Client: Which surface does this small binder cover on its target, the regulatory protein ArsR from Thermovibrio?

The target sequence is MKFERFSEAVKILGDRTRLRLIRLLMERPVFVCEASAVLGLSTPTVSVHFSKLKQFGFVKDRKEGQKVMYSLAEPPDPCLKLVLEGVLQYLRTSDEFDEDIERLKSVDISKVCPYEGGNSEEENA

The starting binder is GLPEEIERRYREGGLEGLFEAMAEVYAKYFDAEAERVDFDIEELKRMYREDPERLLRDFEEQVRVGFDDPEVRRRMRRVRDLFMRIIMREDQ

A model of the two together, with the target as the first chain:
Amino acid sequence: MKFERFSEAVKILGDRTRLRLIRLLMERPVFVCEASAVLGLSTPTVSVHFSKLKQFGFVKDRKEGQKVMYSLAEPPDPCLKLVLEGVLQYLRTSDEFDEDIERLKSVDISKVCPYEGGNSEEENA
Amino acid sequence: GLPEEIERRYREGGLEGLFEAMAEVYAKYFDAEAERVDFDIEELKRMYREDPERLLRDFEEQVRVGFDDPEVRRRMRRVRDLFMRIIMREDQ
Repeated sequence: MKFERFSEAVKILGDRTRLRLIRLLMERPVFVCEASAVLGLSTPTVSVHFSKLKQFGFVKDRKEGQKVMYSLAEPPDPCLKLVLEGVLQYLRTSDEFDEDIERLKSVDISKVCPYEGGNSEEENA
Repeated sequence: GLPEEIERRYREGGLEGLFEAMAEVYAKYFDAEAERVDFDIEELKRMYREDPERLLRDFEEQVRVGFDDPEVRRRMRRVRDLFMRIIMREDQ
């Protein structure tokens, strides 16, 4: 791995919003809309941050219908794998994002993640 | 250009037109593999009502993080400034 790419990957992990996202993913895989609701950020802002994490293999995505779900991944680069492991170890013992985790436990996916046809009006006539 | 198009959409459709145009910009410029969820206009209106300055900071973060091309960034900052002027007028 070239130095500039490694340096960029470390900078990506040094962002507060991205560390908040990683902390959520330590609990379980999440939909972008769930993370948006928990962090109080717009869906496009969360998507951009997840995309940056995906670029270096820190997370992976999966389409489930019209929604995108993210989960932690194992970077193929051995140095980045160790860096991520250090970040996860720190976050596991920190209480910095406990409020985010409590909000994630309370998320009602049917309310925060609209599916096809919108979630506020389900007409089953 | 992009700022002029956004301003036209606002003139034609008000705040709804503005938010729709913003959702289209996000869909165009974000990573296609990270499927962009459709912008919920009512969610944007709610965020604006709760804290318009927080919504603008959210927007600046998107520009900073989501657009690598300096020319696109410059255009998006002009769009942000237009958005701020419109939102502050509507809030009065």

Consultant: Mainly the target's stretch from Ser42 to Lys52, where small polar side chains lie beside the nonpolar Pro44 and Val48. The binder's fourth helix runs along it, and salt bridges, pairings of opposite charges, form around the edges. Every structure and binding effect here is a computed prediction, not a measurement. Each step edits the binder and is compared with the baseline, the best design so far.

Client: I'm worried p.Asp40Tyr with p.Glu60Arg might wreck binding. Should I be?

Consultant: No, the pair is predicted to enhance it. In the binder's third helix, Asp40 has no steady contact, whereas Tyr40 rests on target Pro44, a plausible match of aromatic and proline rings. Position 60 makes no lasting contact either way. The pose also shifts, moving binder Phe39 from target Pro44 to Thr43 and Tyr115, so the credit is hard to assign. Both edits enter the baseline.

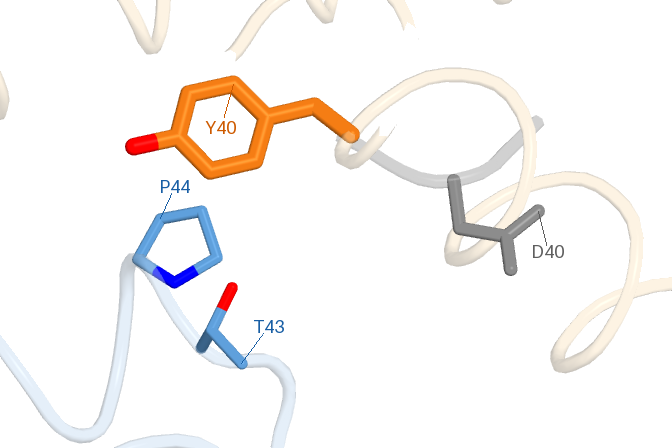
Position 40 in p.Asp40Tyr near target Thr43 and Pro44, with the old side chain gray, the new one orange and target residues blue. Each close-up shows one of several predicted models, with close polar atoms joined by dashes; the text counts only contacts that most of the models share.

Client: Is p.Glu43Tyr with p.Arg54Tyr a stronger binder, a weaker one, or no change?

Consultant: Much weaker, by prediction. Binder Glu43, in the third helix, lies against target Ser42 and hydrogen-bonds to Thr43's side chain and backbone, while binder Arg54 touches target Gly40. The variant has no reliable placement. Tyrosine may be unable to reproduce the carboxylate's bonds.

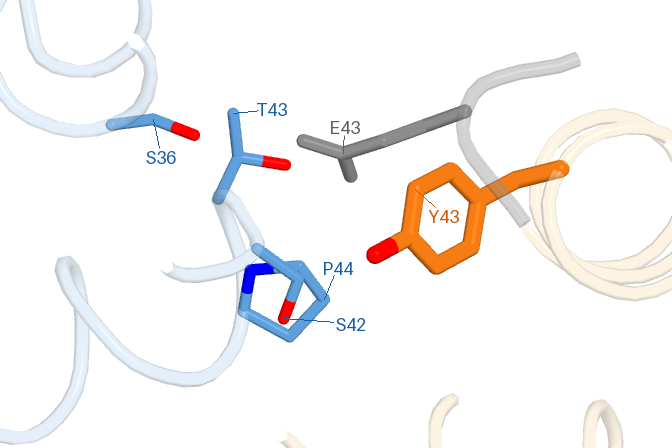
The p.Glu43Tyr edit beside target Ser36, Ser42, Thr43 and Pro44.

Client: Is p.Glu33Asp with p.Glu43Val an upgrade or a downgrade?

Consultant: A large predicted downgrade. Binder Glu33, in a loop, pairs with target Lys63, and aspartate keeps that charge on a shorter arm. Valine's side chain cannot hydrogen-bond to target Thr43, which seems the greater loss, though the pose is too uncertain to tell.

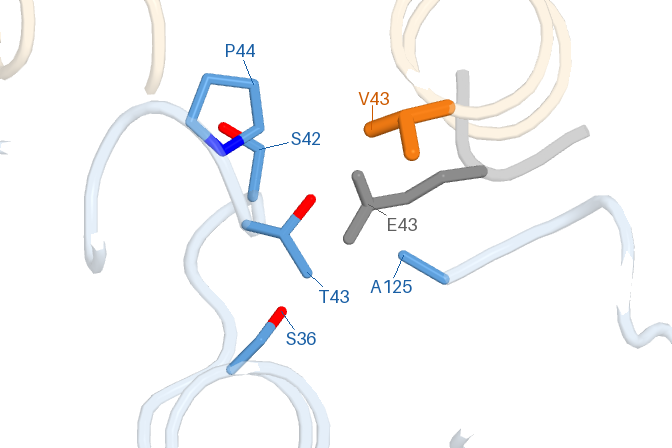
The p.Glu43Val edit beside target Ser36, Ser42, Thr43 and Pro44.

Client: Do p.Tyr26His and p.Arg64His leave binding increased, decreased or unchanged?

Consultant: Decreased, in the prediction. The binder adopts a different pose. In its second helix, His26 keeps tyrosine's contact with target Pro44 and adds hydrogen bonds to Ser42 and Thr45. In its fourth, Arg64's salt bridge to target Asp15 gives way to His64 touching Pro114. The new contacts apparently fail to repay the loss.

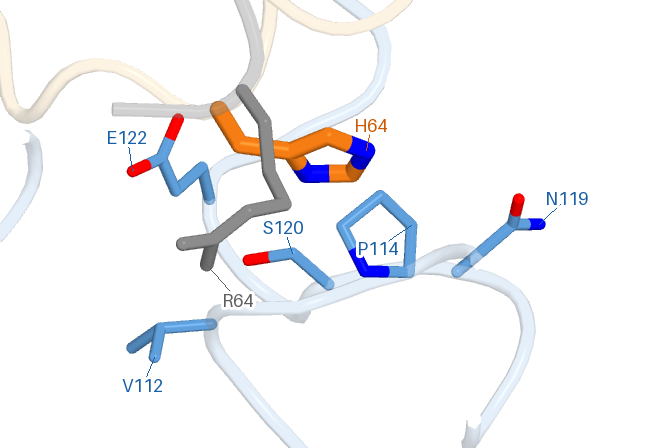
The p.Arg64His edit near target Val112 and Pro114, with the old binder laid onto the new pose.

Client: Choose a label for p.Arg54His with p.Asp58Ser: beneficial, detrimental or neutral.

Consultant: Detrimental, as modelled, with no dependable pose. Binder Asp58, in the fourth helix, nestles against target Leu41 and hydrogen-bonds to Ser42, including its backbone, and to Thr45. Serine is probably too short to serve them all, and binder Arg54's contact with target Gly40 is at risk too.

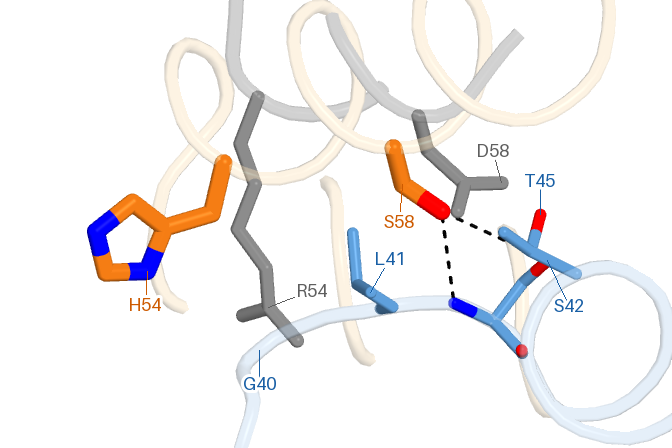
The p.Asp58Ser and p.Arg54His edits near target Gly40, Leu41, Ser42 and Thr45.

Client: Should I fear for binding with p.Tyr40Thr and p.Glu43Thr?

Consultant: Yes, it is predicted to worsen sharply, and the binder's position becomes unclear. Threonine offers neither the ring that covers target Pro44 nor the reach and charge that suit target Thr43.

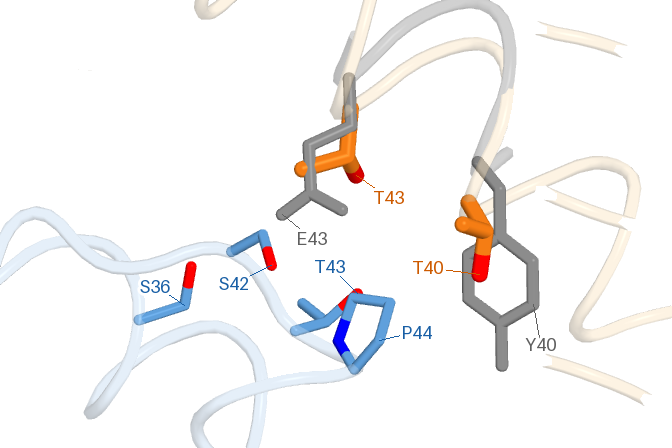
The p.Glu43Thr and p.Tyr40Thr edits near target Ser42, Thr43 and Pro44.

Client: Sort p.Leu15Ile with p.Arg36Gln: stronger, weaker or no change?

Consultant: A much stronger predicted binder. Position 15 has no steady target contact before or after. In the third helix, Gln36 gives up arginine's salt bridge to target Glu116 and hydrogen bond to the Gln66 backbone, with no replacement. Binder Glu35, Phe39 and Tyr40 gain contacts with target Gln66, Cys113 and Ser42, respectively, while a few others lapse. Perhaps the helix seats better, but the contacts don't readily explain so large a gain. Both edits join the baseline.

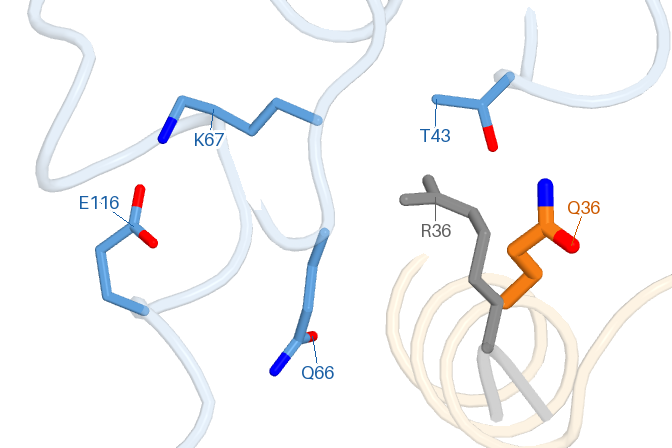
The p.Arg36Gln edit near target Gln66, Lys67 and Glu116.

Client: Upgrade or downgrade for p.Arg64Val with p.Val65Ile?

Consultant: A steep computed downgrade, without a trustworthy pose. Valine at 64 cannot form the salt bridge to target Asp15. Binder Val65 already fits against target Val48 and His49, where the larger isoleucine might crowd.

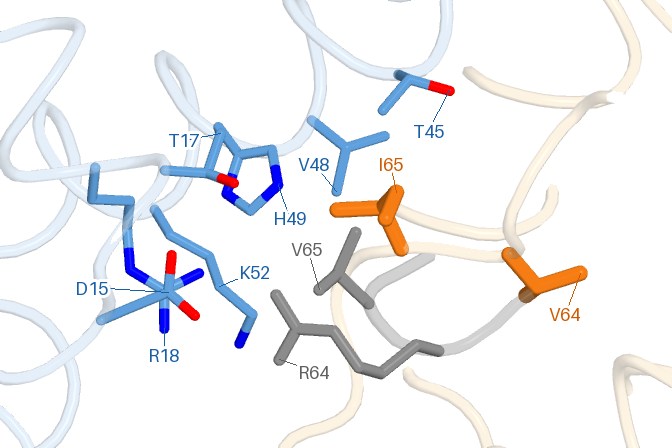
The p.Val65Ile and p.Arg64Val edits near target Asp15, Val48 and His49.

Client: Classify binding with p.Tyr26His and p.Glu61Gln.

Consultant: Greatly decreased, by prediction. Binder Glu61, in the fourth helix, hydrogen-bonds to target Thr17 and His49 despite the nearby negative Asp15. Glutamine removes that repulsion but may be a poorer hydrogen-bond acceptor. No clear pose emerges, and changing the binder's ring on target Pro44 could also be responsible.

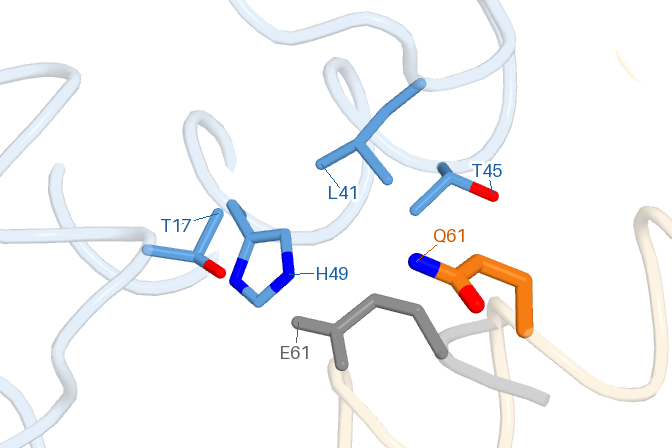
The p.Glu61Gln edit among target Thr17, Leu41, Thr45 and His49.

Client: Which label suits p.Tyr26Leu with p.Phe39Glu?

Consultant: Strongly detrimental, as computed. Binder position 26 loses target Pro44, and position 39 loses Thr43, Cys113 and Pro114, with nothing in exchange. Leucine may lack the reach, and a charged glutamate is a poor match for a largely nonpolar patch.

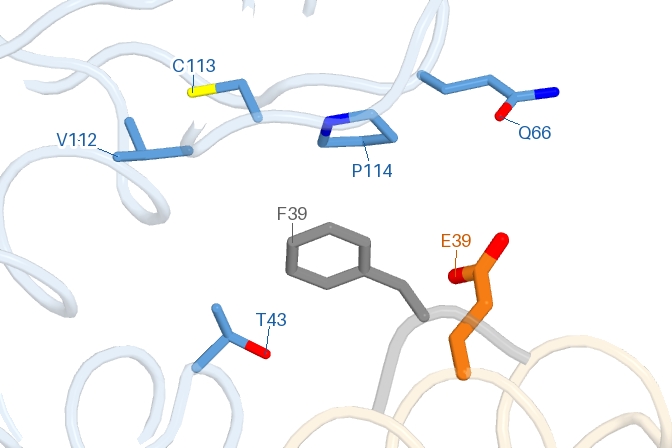
The p.Phe39Glu edit near target Thr43, Cys113 and Pro114.

Client: Might p.Glu43Met with p.Arg64Gln wreck binding?

Consultant: Yes, a severe drop is predicted, with no settled pose. Both side chains stay long but lose their charge, so length alone seems insufficient to preserve the bonds to target Thr43 and Asp15.

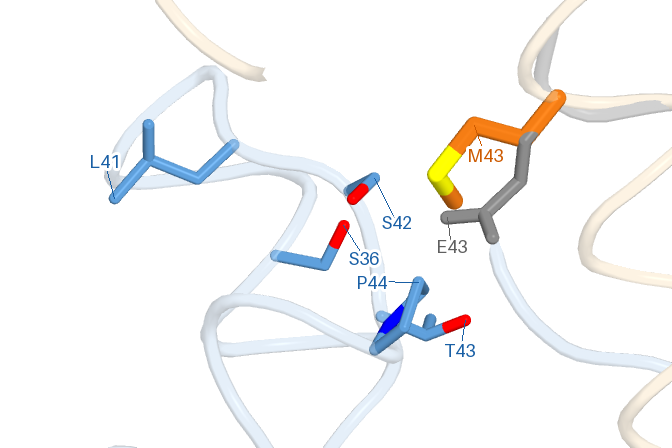
The p.Glu43Met edit beside target Ser36, Ser42 and Thr43.

Client: Which bin takes p.Tyr26Arg with p.Glu43Asp?

Consultant: Far weaker, in the model. Binder Arg26 still touches target Pro44. Asp43 still hydrogen-bonds to target Thr43, but loses the backbone bond and the close fit against Ser42 and Thr43. Binder Phe39 also slips off target Thr43 and Cys113. Charge without glutamate's reach may not be enough.

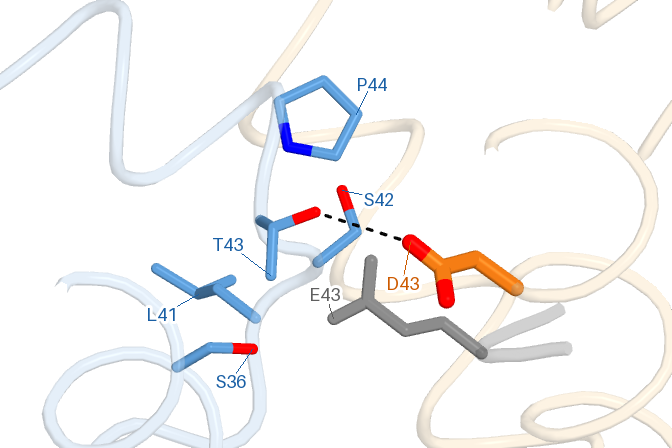
The p.Glu43Asp edit beside target Ser42, Thr43 and Pro44.

Client: Does p.Asp58Tyr with p.Gln62Met upgrade or downgrade the binder?

Consultant: The prediction is a major downgrade, with placement unresolved. Binder Asp58 and Gln62 both hydrogen-bond to target Thr45. A bulky ring and a nonpolar chain probably leave its hydroxyl poorly partnered.

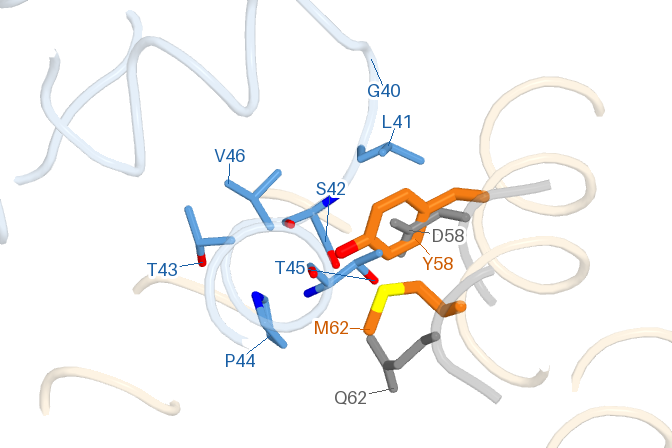
The p.Asp58Tyr and p.Gln62Met edits near target Ser42 and Thr45, with the variant laid onto the earlier pose.

Client: How would you classify p.Glu35Asp with p.Arg64Phe?

Consultant: Predicted binding is heavily decreased, and the pose is doubtful. Shortening binder Glu35 may pull it off target Gln66, while phenylalanine has no charge to offer target Asp15.

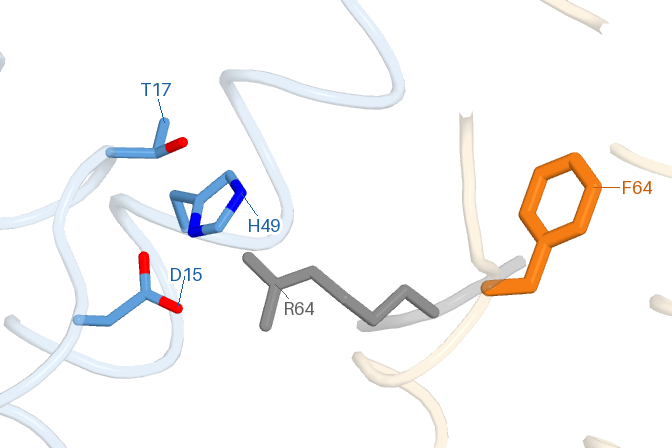
The p.Arg64Phe edit near target Asp15, Thr17 and His49, with the variant laid onto the earlier pose.

Client: Beneficial, detrimental or neutral for p.Glu33Ile with p.Glu61Lys?

Consultant: Highly detrimental in the prediction, with no credible pose. Isoleucine cannot pair with target Lys63. Lysine could attract target Asp15, but cannot accept hydrogen bonds from Thr17 and His49 as glutamate can.

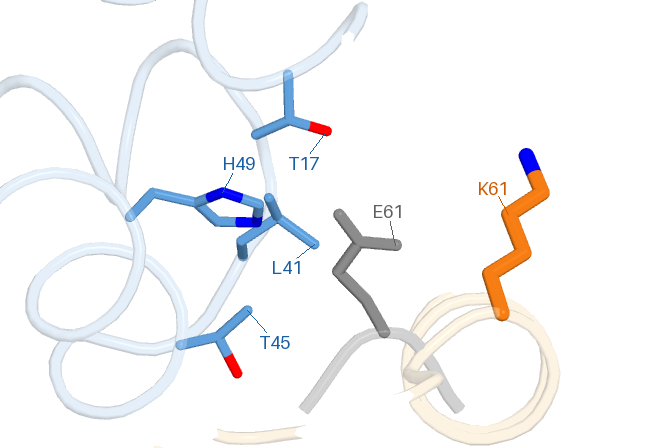
The p.Glu61Lys edit near target Thr17, Thr45 and His49, with the variant laid onto the earlier pose.

Client: Should p.Tyr26Ile with p.Arg64His worry me?

Consultant: Yes, binding is expected to fall steeply, and the placement is uncertain. Isoleucine removes a ring from target Pro44. Histidine, shorter than arginine and mostly neutral, is an unlikely partner for target Asp15.

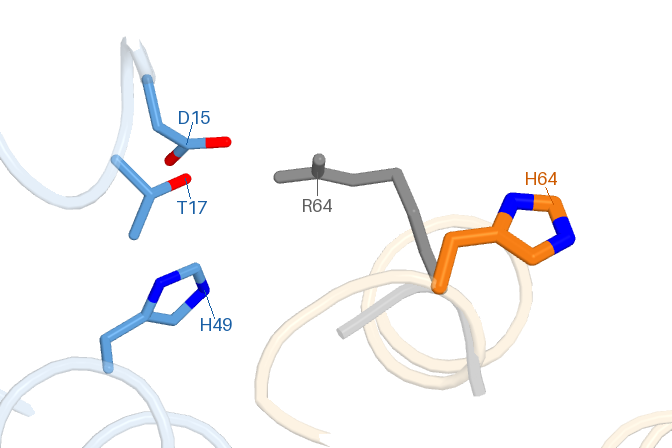
The p.Arg64His edit near target Asp15, Thr17 and His49, with the variant laid onto the earlier pose.

Client: Stronger, weaker or no change with p.Glu33Ser and p.Phe39Trp?

Consultant: Stronger, by prediction. Binder Trp39 keeps target Cys113 and Pro114 and trades Thr43 for Val112, so the broader ring plausibly suits this nonpolar patch. Binder Glu43 gains a hydrogen bond to target Ser36. Ser33 gives up the salt bridge to target Lys63, which appears dispensable here. Both edits enter the baseline.

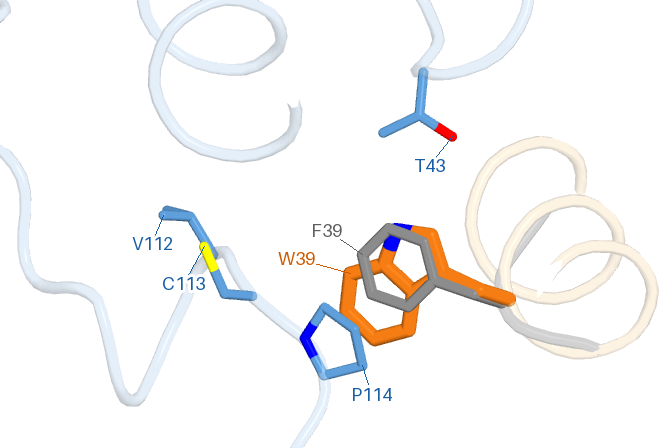
The p.Phe39Trp edit near target Thr43, Val112, Cys113 and Pro114.

Client: Is p.Glu61Leu with p.Arg64Ser an upgrade or a downgrade?

Consultant: A large modelled downgrade, lacking a reliable pose. Leucine cannot hydrogen-bond to target Thr17 and His49, nor can serine form a salt bridge with Asp15, so that polar corner probably loses its hold.

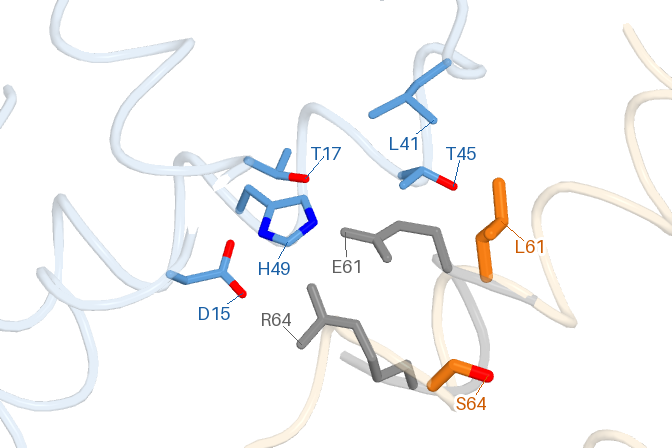
The p.Glu61Leu and p.Arg64Ser edits near target Asp15, Thr17 and His49.

Client: Increased, decreased or unchanged for p.Tyr26Leu with p.Met47Gln?

Consultant: Sharply decreased, as predicted, with no convincing pose. Binder Met47, in the third helix, only grazes target Gly40 and Ser42. Leucine again replaces the ring on target Pro44, making it a suspect, though the two edits cannot be separated.

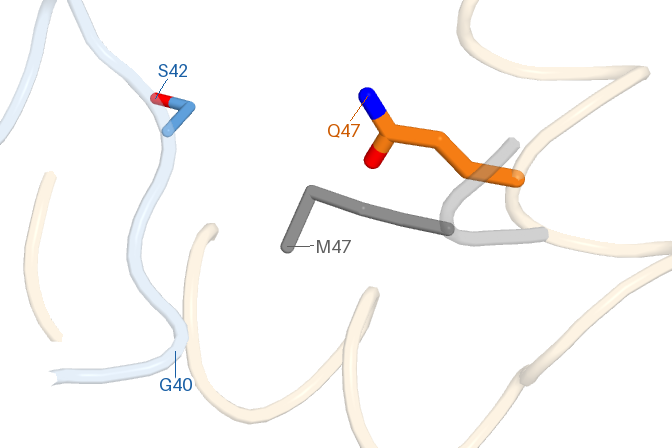
The p.Met47Gln edit near target Gly40 and Ser42.

Client: Which design comes out best overall?

Consultant: The one carrying p.Leu15Ile, p.Glu33Ser, p.Arg36Gln, p.Phe39Trp, p.Asp40Tyr and p.Glu60Arg. It is predicted to bind far better than the start, and its interface is modelled with confidence.

Its sequence is GLPEEIERRYREGGIEGLFEAMAEVYAKYFDASAEQVDWYIEELKRMYREDPERLLRDFREQVRVGFDDPEVRRRMRRVRDLFMRIIMREDQ

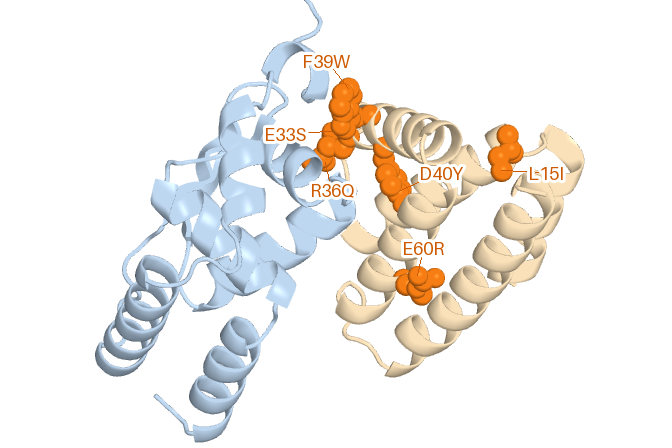
The whole final complex, with the target pale blue, the binder pale orange and side chains that differ from the start as orange spheres.

Client: So what does this target want from a binder?

Consultant: Edits come in pairs, so individual preferences are inferences. The predictions favor a polar core: binder Glu43 on target Ser36 and Thr43, Asp58 on Ser42 and Thr45, Gln62 on Thr45, and Glu61 on Thr17 and His49. At the edges, binder Arg64 pairs with target Asp15, and Asp68 with Lys52.

Around that core they favor aromatic rings, with binder Tyr26 and Tyr40 on target Pro44, Phe30 on Val48, and Trp39 on Val112, Cys113 and Pro114. Binder Val65 supplies a compact nonpolar contact with target Val48 and His49.

They argue against shortening or neutralizing binder positions 43, 58, 61 and 64, reversing the charge at 61, replacing Tyr26, or putting an acid at 39. The salt bridges from binder positions 33 and 36, by contrast, appear expendable.